# A nanobody against a DUF4845 domain: design review

The site on this target, a DUF4845 domain-containing protein from Gemmatimonadota, posed a problem of mixed chemistry. A helical stretch offered glycine, valine and proline, with little side-chain bulk to grip, and among them a lysine whose hydrocarbon stem and charged tip call for different partners. Nearby, a strand and loop residues presented both polar groups and nonpolar surface. A binder had to cover the nonpolar parts without stranding the polar ones.

All structures and outcomes described here were predicted by a model, and none was measured in an experiment.

Target sequence: MVTHRGTRWRNRRGMTRIGCLFGLLLFVTGVYYGVNIGSVYMRYWRLVDEMRGQAKVAPGIDDDAIRRRLLHKIEDLGLPEEARKLSINRTYRPREIRINTTYRDTLVLPFFKYIITFNPEAKQPL

Starting nanobody: EVQLVESGGGLVQAGGSLRLSCVASGIIYDDDALAWYRQPPGNERDWVATIYYDDLYYADSVKGRFTVSRDNAKNTLYLQMNSLEPEDTATYYCWDSDRDIWGQGTLVTVSS

Predicted starting complex, target first:
């Protein structure tokens, strides 16, 4: 089988099609990693944002309403069951509310699985 | 740096009305929860009212008498106080939740 070896000094390796395949593979892998990493952190950020929103209006709503709203958000985000164990504490000295939980999320990558522990928390004065 | 400046406090007779203003030196966004607190003489600071997006929240002691509002075009938070009682005597502070900043306060005195 004859190829263009003699006339293509810069392409003497004959790797142009393999280089395109490597480029495509790297792009697909990069998208896969980005989607997986992004989704794990996006769920965390969205929960923290909801917790902050509830804490901002905490003086005007009771703990049961806060818990219901956050449980709905946790379910909507598809977070692990352990995230449902919300701690809502109101204190007098200092006068503040603290909303927190802890959950583990799994980051699935090719050849690797990592468990990341998140501790979302929101504090606001009362 | 954003600063909050309260105004509109003063001496008023019981049953009277006052309107407090809180002007921010920077842009106020809808996702900022803005609130009024008050500190009666010799007591701790108490929450009065909060505005967050279009939601309004009031302490039980002021429901029906006080109205909180904002004008984002003017970067101003308002507190309309009606049917004032001597127990409403306090220094009133505005607060921005996202920046965690307080104004200097404006004194409201309600005489009987």
């Amino acid at each position: 089988m004859v190829t263009h070896r003699g006339t293509r000094w810069r392409n003497r390796r004959g790797m142009t099609r393999i280089g395109c395949l490597f480029g495509l593979l790297l792009f697909v892998t990069g998208v896969y990693y980005g989607v997986n990493i992004g989704s794990v952190y996006m769920r965390y950020w969205r929960l923290v944002d909801e917790m902050r929103g509830q804490a901002k209006v905490a003086p005007g709503i009771d703990d049961d309403a806060i818990r219901r709203r956050l449980l709905h958000k946790i379910e909507d985000l598809g977070l692990p069951e352990e995230a449902r164990k919300l701690s809502i504490n109101r204190t007098y000295r200092p006068r503040e509310i603290r909303i927190n939980t802890t959950y583990r999320d799994t980051l699935v990558l090719p050849f690797f699985k990592y468990i990341i522990t998140f501790n979302p928390e929101a504090k606001q004065p009362l | 740096e954003v600063q909050l400046v309260e105004s509109g406090g003063g001496l008023v007779q019981a049953g009277g009305s006052l309107r407090l203003s809180c002007v921010a030196s920077g842009i106020i966004y809808d996702d900022d929860a803005l609130a009024w607190y008050r500190q009666p003489p010799g007591n701790e600071r108490d929450w009065v009212a909060t505005i967050y997006y279009d939601d309004l929240y009031y302490a039980d002691s002021v429901k029906g008498r006080f109205t909180v509002s904002r004008d984002n075009a003017k970067n101003t938070l308002y507190l309309q106080m009606n049917s004032l009682e001597p127990e409403d005597t306090a220094t009133y502070y505005c607060w921005d939740s996202d920046r965690d900043i307080w104004g200097q306060g404006t004194l409201v005195t309600v005489s009987s």

Residues are numbered sequentially along each chain, without an antibody numbering scheme. In the starting model, binder Asp31 and Ala33 of CDR1 and Ser97 and Asp98 of CDR3 surrounded target Lys56. Binder Tyr52 and Tyr57 of CDR2 joined framework Trp47 in covering the helical stretch. Binder Trp95, Tyr37 and Arg45 met target Pro125, Leu126 and Arg95, respectively. Each trial was made from the best design so far, called the parent, and compared with it.

## The helical patch and its lysine

Trial 1 made Tyr57Phe in CDR2 and ranked about level with the parent, so tyrosine stayed. Both rings lay against target Val57, Gly60 and Ile61, suggesting that the hydroxyl contributed little.

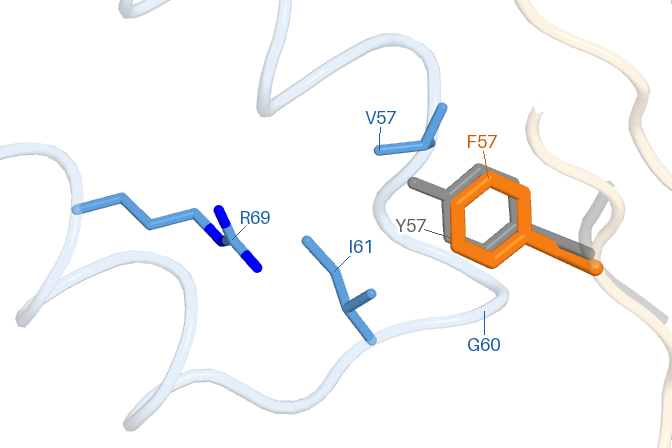
Tyr57Phe beside target Val57, Gly60, Ile61 and Arg69, with the old side chain in gray, the new one in orange and target residues in blue. The close-ups each come from a single predicted structure, whose polar contacts are dashed; the description keeps to bonds found in a majority of the models.

Trial 2 made Asp98Asn in CDR3, and predicted affinity rose. The aspartate's salt bridge with target Lys56 gave way to a hydrogen bond from the similarly sized amide, while binder Trp102 gained contact with target Pro125. A neutral partner may have served the lysine at a lower cost in shed water, though the added packing could also explain the gain. Asn98 was carried forward.

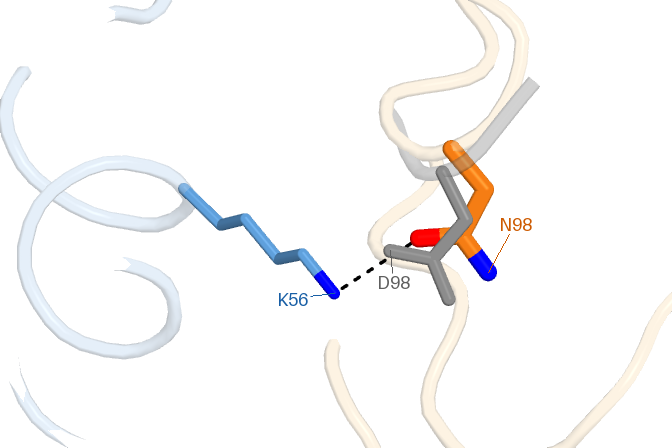
Asp98Asn beside target Lys56.

Trial 3 combined Ala33Glu in CDR1 with the reversal Asn98Asp and ranked far lower. The parent's Ala33 had rested against target Lys56 and its Asn98 had hydrogen-bonded to it, but the variant could not be placed reliably on the target. Since it differed from the starting design only by Glu33, the glutamate was the likely cause. Its bulk may have outweighed any attraction to the lysine.

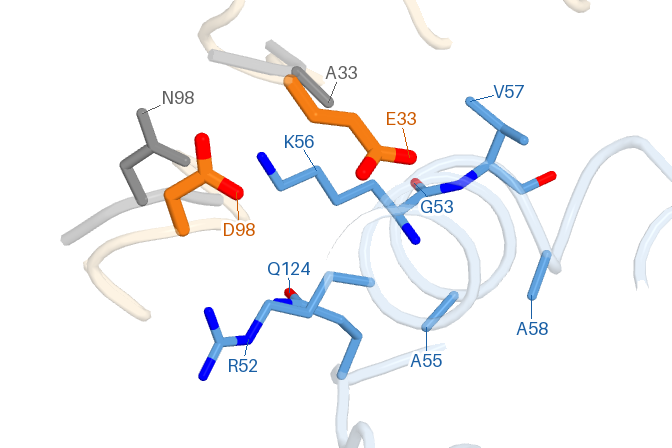
Ala33Glu and Asn98Asp, overlaid on the parent's pose near target Lys56, Val57 and Gln124.

In trial 4, Ala33Val alone brought a large predicted loss. Valine kept the position nonpolar, yet no dependable binding arrangement emerged. The space between the alanine's methyl group and target Lys56 was probably too tight for even a small branched side chain.

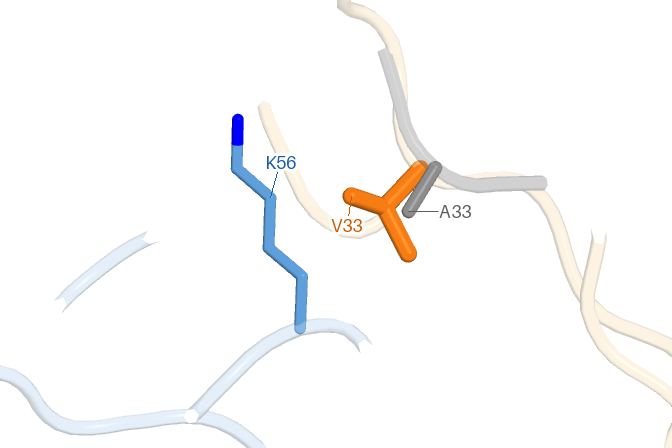
Ala33Val, overlaid on the parent's pose beside target Lys56.

## CDR2 and the surroundings of the lysine

Leu56Thr, in the binder's CDR2, left the ranking essentially unchanged in trial 5 and was not kept. Neither side chain touched the target consistently. Binder Trp102 lost its contact with target Pro125, which suggests that this contact alone was not decisive.

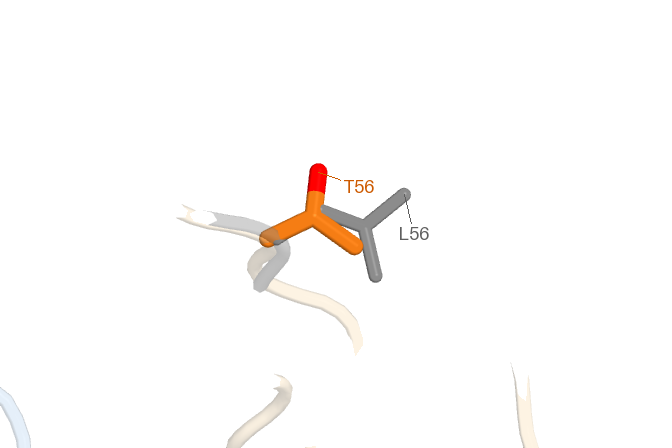
Leu56Thr in the binder, with no target residue near enough to draw.

Trial 6 introduced Ser97Tyr in CDR3, and the modelled interface deteriorated sharply. The serine had sat against target Lys56, whereas with tyrosine the nanobody's position became uncertain. A large ring plausibly crowded the lysine.

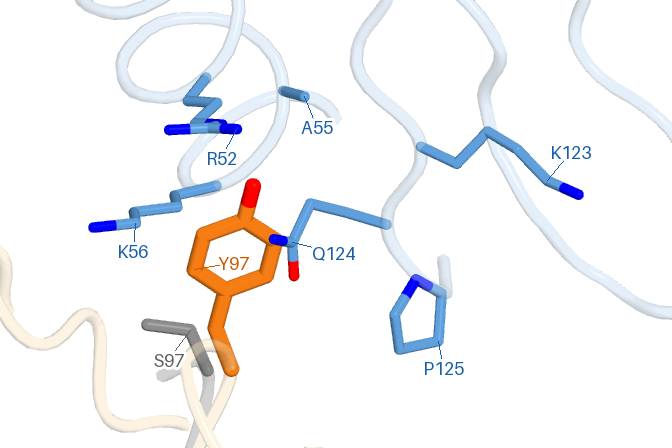
Ser97Tyr, overlaid on the parent's pose among target Lys56, Lys123, Gln124 and Pro125.

Trial 7 paired Tyr57Ser with Ser97Gln and was computed to be strongly unfavorable. One mutation removed the ring covering target Val57, Gly60 and Ile61, and the other lengthened a side chain beside target Lys56. No trustworthy complex resulted, and this trial could not separate the two effects.

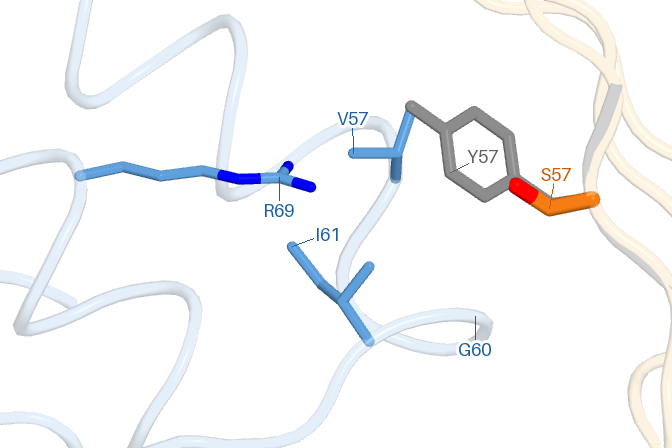
Tyr57Ser, overlaid on the parent's pose near target Val57, Gly60 and Ile61.

With Ala33Tyr in trial 8, predicted affinity fell steeply. A bulky ring replaced the methyl group against target Lys56, and the model no longer settled on a placement. Acidic, branched and aromatic replacements had now fared alike, pointing to size as the shared problem.

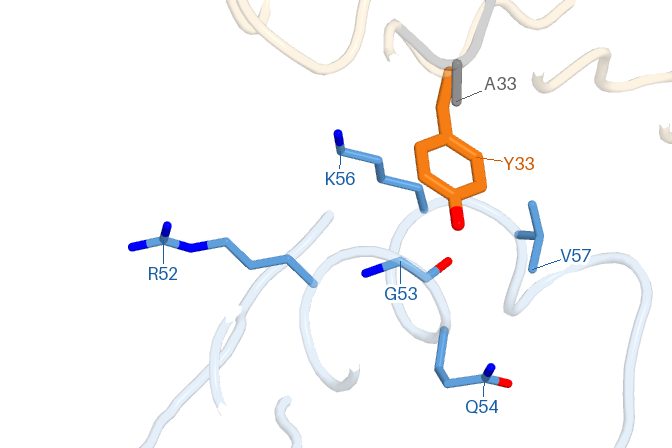
Ala33Tyr, overlaid on the parent's pose near target Gly53, Lys56 and Val57.

Trial 9, Thr50Tyr in CDR2, ranked far below the parent. The threonine had only grazed target Lys56 and Val57, but enlarging it left the binding geometry unresolved. Light contact apparently did not mean there was room for a ring.

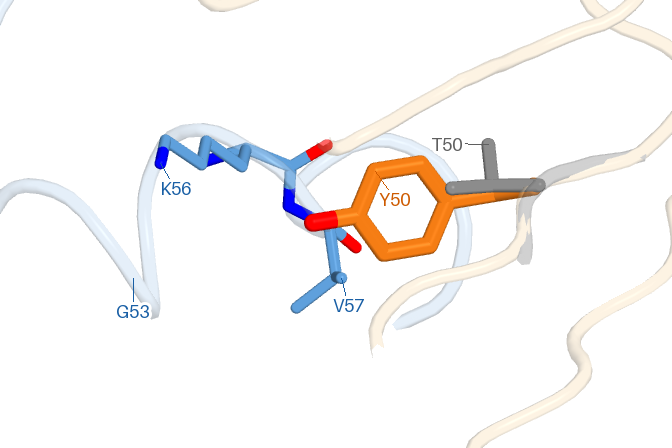
Thr50Tyr, overlaid on the parent's pose beside target Gly53, Lys56 and Val57.

## Across the helix and the strand

Trial 10 joined Tyr52Ser in CDR2 with Trp95Val in CDR3, at a large predicted loss. In the parent, Tyr52 had covered target Gly53, Lys56 and Val57, and Trp95 had lain against target Gln124 and Pro125. The variant had no reliable placement, perhaps because so much aromatic surface was gone, though neither mutation could be singled out.

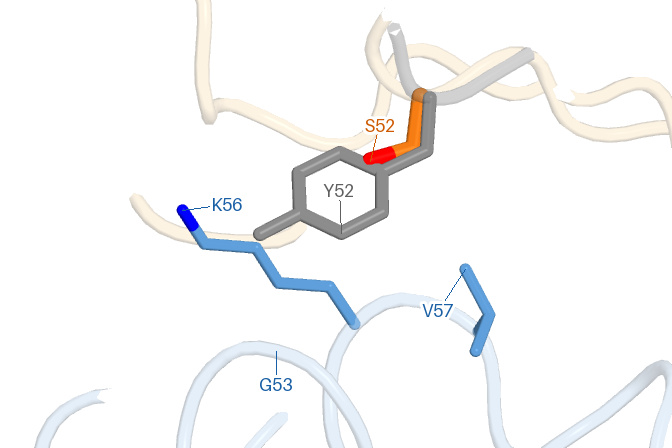
Tyr52Ser, overlaid on the parent's pose beside target Gly53, Lys56 and Val57.

Trial 11 made Ser97Gln by itself and ranked far lower. With glutamine in place of the serine against target Lys56, the complex was again poorly defined, so even a flexible polar side chain seemed too large here. This mutation was enough to account for trial 7, leaving the effect of Tyr57Ser unknown.

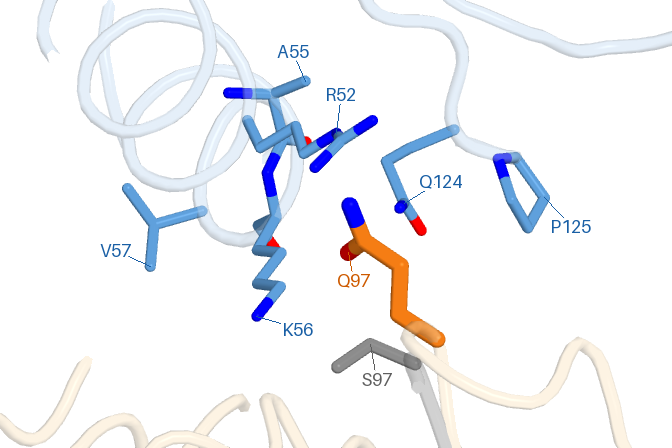
Ser97Gln, overlaid on the parent's pose among target Ala55, Lys56, Gln124 and Pro125.

Trial 12 combined Asp30Pro in CDR1 with Trp95Tyr in CDR3, and the modelled interface improved. Binder Tyr95 kept the tryptophan's packing against target Pro125 and turned the contact with target Gln124 into a hydrogen bond. In the binder's framework, Tyr37 gained a hydrogen bond to the backbone of target Pro125, and Asp46 formed a salt bridge with target Arg95.

A smaller ring bearing a hydroxyl may have let the nanobody sit better on this partly polar strand. Binder position 30 had no lasting target contact before or after, but proline could have stiffened CDR1, so the credit could not be divided. Both mutations joined Asn98 in the new parent.

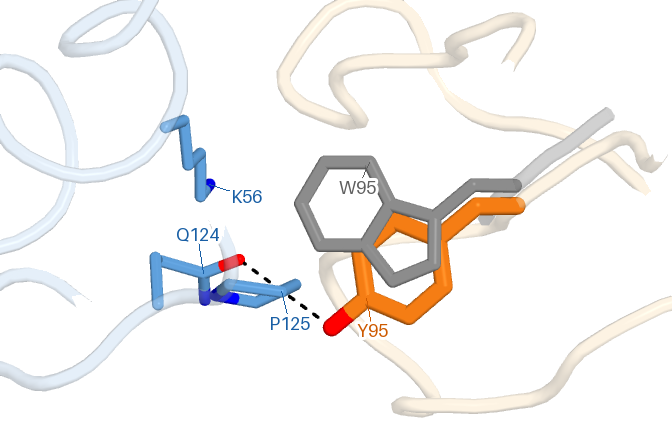
Trp95Tyr beside target Lys56, Gln124 and Pro125.

Tyr57Trp and Ser97Asp, made together in trial 13, were computed to be highly unfavorable. They enlarged the ring over target Val57, Gly60 and Ile61 and put a carboxylate where serine had touched target Lys56. The model found no convincing way to seat the variant. That fitted the other replacements of binder Ser97, although the tryptophan may also have contributed.

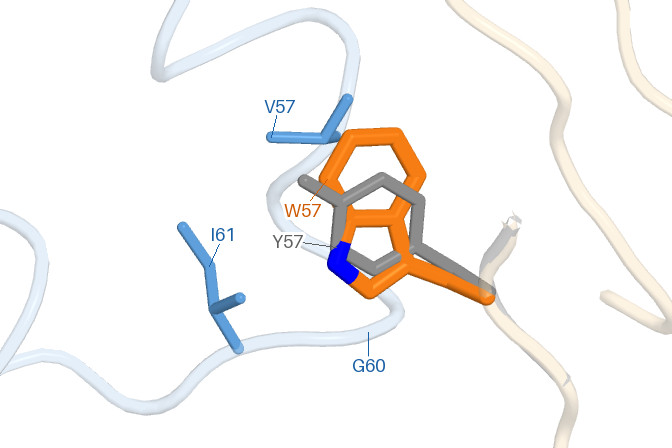
Tyr57Trp, overlaid on the parent's pose beside target Val57, Gly60 and Ile61.

Trial 14 made Tyr52Asn and Tyr57Phe, and predicted affinity dropped sharply. The parent's tyrosines had covered the target from Gly53 to Ile61, while the variant's position was indeterminate. Because Tyr57Phe had been neutral in trial 1, albeit in an earlier parent, losing the ring at binder position 52 was the likelier cause.

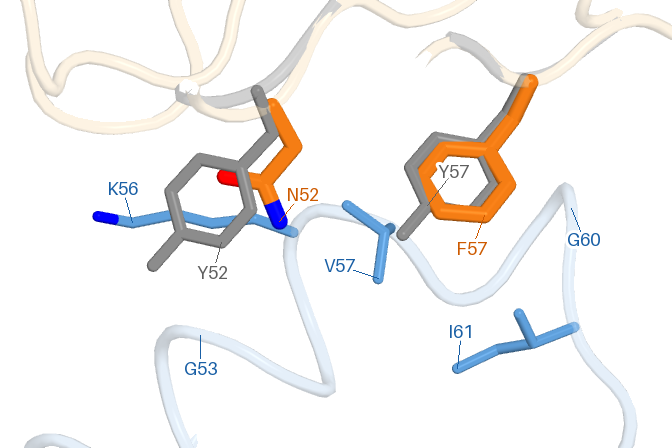
Tyr52Asn and Tyr57Phe, overlaid on the parent's pose along target Gly53, Lys56, Val57, Gly60 and Ile61.

## CDR3 along the strand

Trial 15 introduced Asp100Tyr in CDR3 and ranked higher. The aspartate had made no consistent contact with the target. The tyrosine hydrogen-bonded to the backbone of target Lys123 and to target Gln124, and also packed against that glutamine. Its greater reach and mixed character probably let an idle position engage the strand. Tyr100 was carried forward.

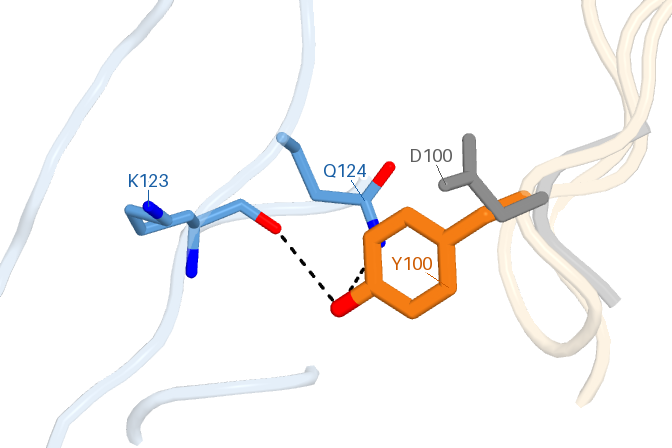
Asp100Tyr beside target Lys123 and Gln124.

In trial 16, Tyr95Ala produced a large predicted loss. Alanine kept neither the hydrogen bond to target Gln124 nor the packing against target Pro125. The salt bridge between binder Asp46 and target Arg95 also disappeared, as did the contact between binder Ser97 and target Lys56. Binder Tyr37 shifted its hydrogen bond from the backbone of target Pro125 to that of Leu126, and binder Tyr100 picked up target Pro125, without making up the loss. The ring at binder position 95 therefore appeared to help align the wider interface, and it was retained.

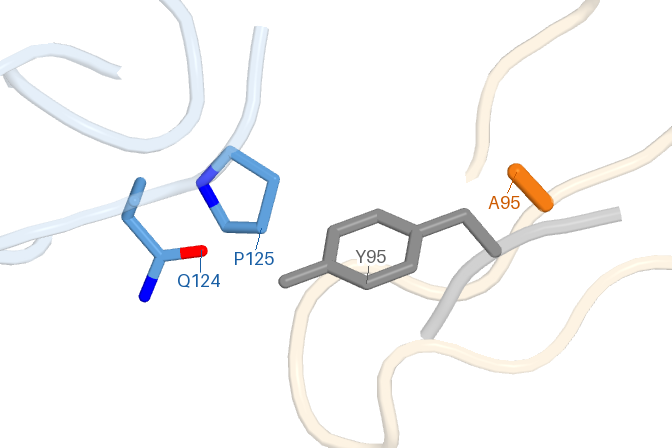
Tyr95Ala beside target Gln124 and Pro125.

## The interface as a whole

The best design came from trial 15 and carried Asp30Pro, Trp95Tyr, Asp98Asn and Asp100Tyr. It ranked far higher than the starting nanobody, and its interface was predicted with confidence.

Final nanobody: EVQLVESGGGLVQAGGSLRLSCVASGIIYPDDALAWYRQPPGNERDWVATIYYDDLYYADSVKGRFTVSRDNAKNTLYLQMNSLEPEDTATYYCYDSNRYIWGQGTLVTVSS

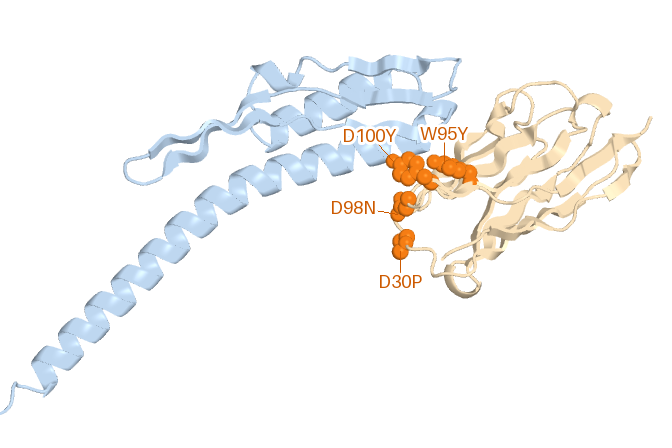
The whole final complex, with the target in pale blue, the binder in pale orange and the side chains that differ from the start as orange spheres.

Around target Lys56, the predictions favored small side chains, namely binder Ala33 and Ser97, with neutral Asn98 preferred to aspartate as the lysine's partner. Over the helical patch, they favored keeping the binder's aromatic cover: Tyr52, and tyrosine or phenylalanine at position 57.

Along the target strand from Lys123 to Pro125, they favored rings that both pack and hydrogen-bond, namely binder Tyr95 (introduced together with Pro30) and Tyr100. Binder Asp31 and framework Tyr37, Arg45, Asp46, Trp47 and Trp102 completed the modelled interface but were never varied.

The predictions argued against enlarging binder positions 33, 50 or 97, even with an acid that might seem to complement the lysine, and against removing the rings at positions 52 or 95. Overall, they favored a binder that leaves the lysine room, covers the helix with aromatic side chains and meets the strand with tyrosines.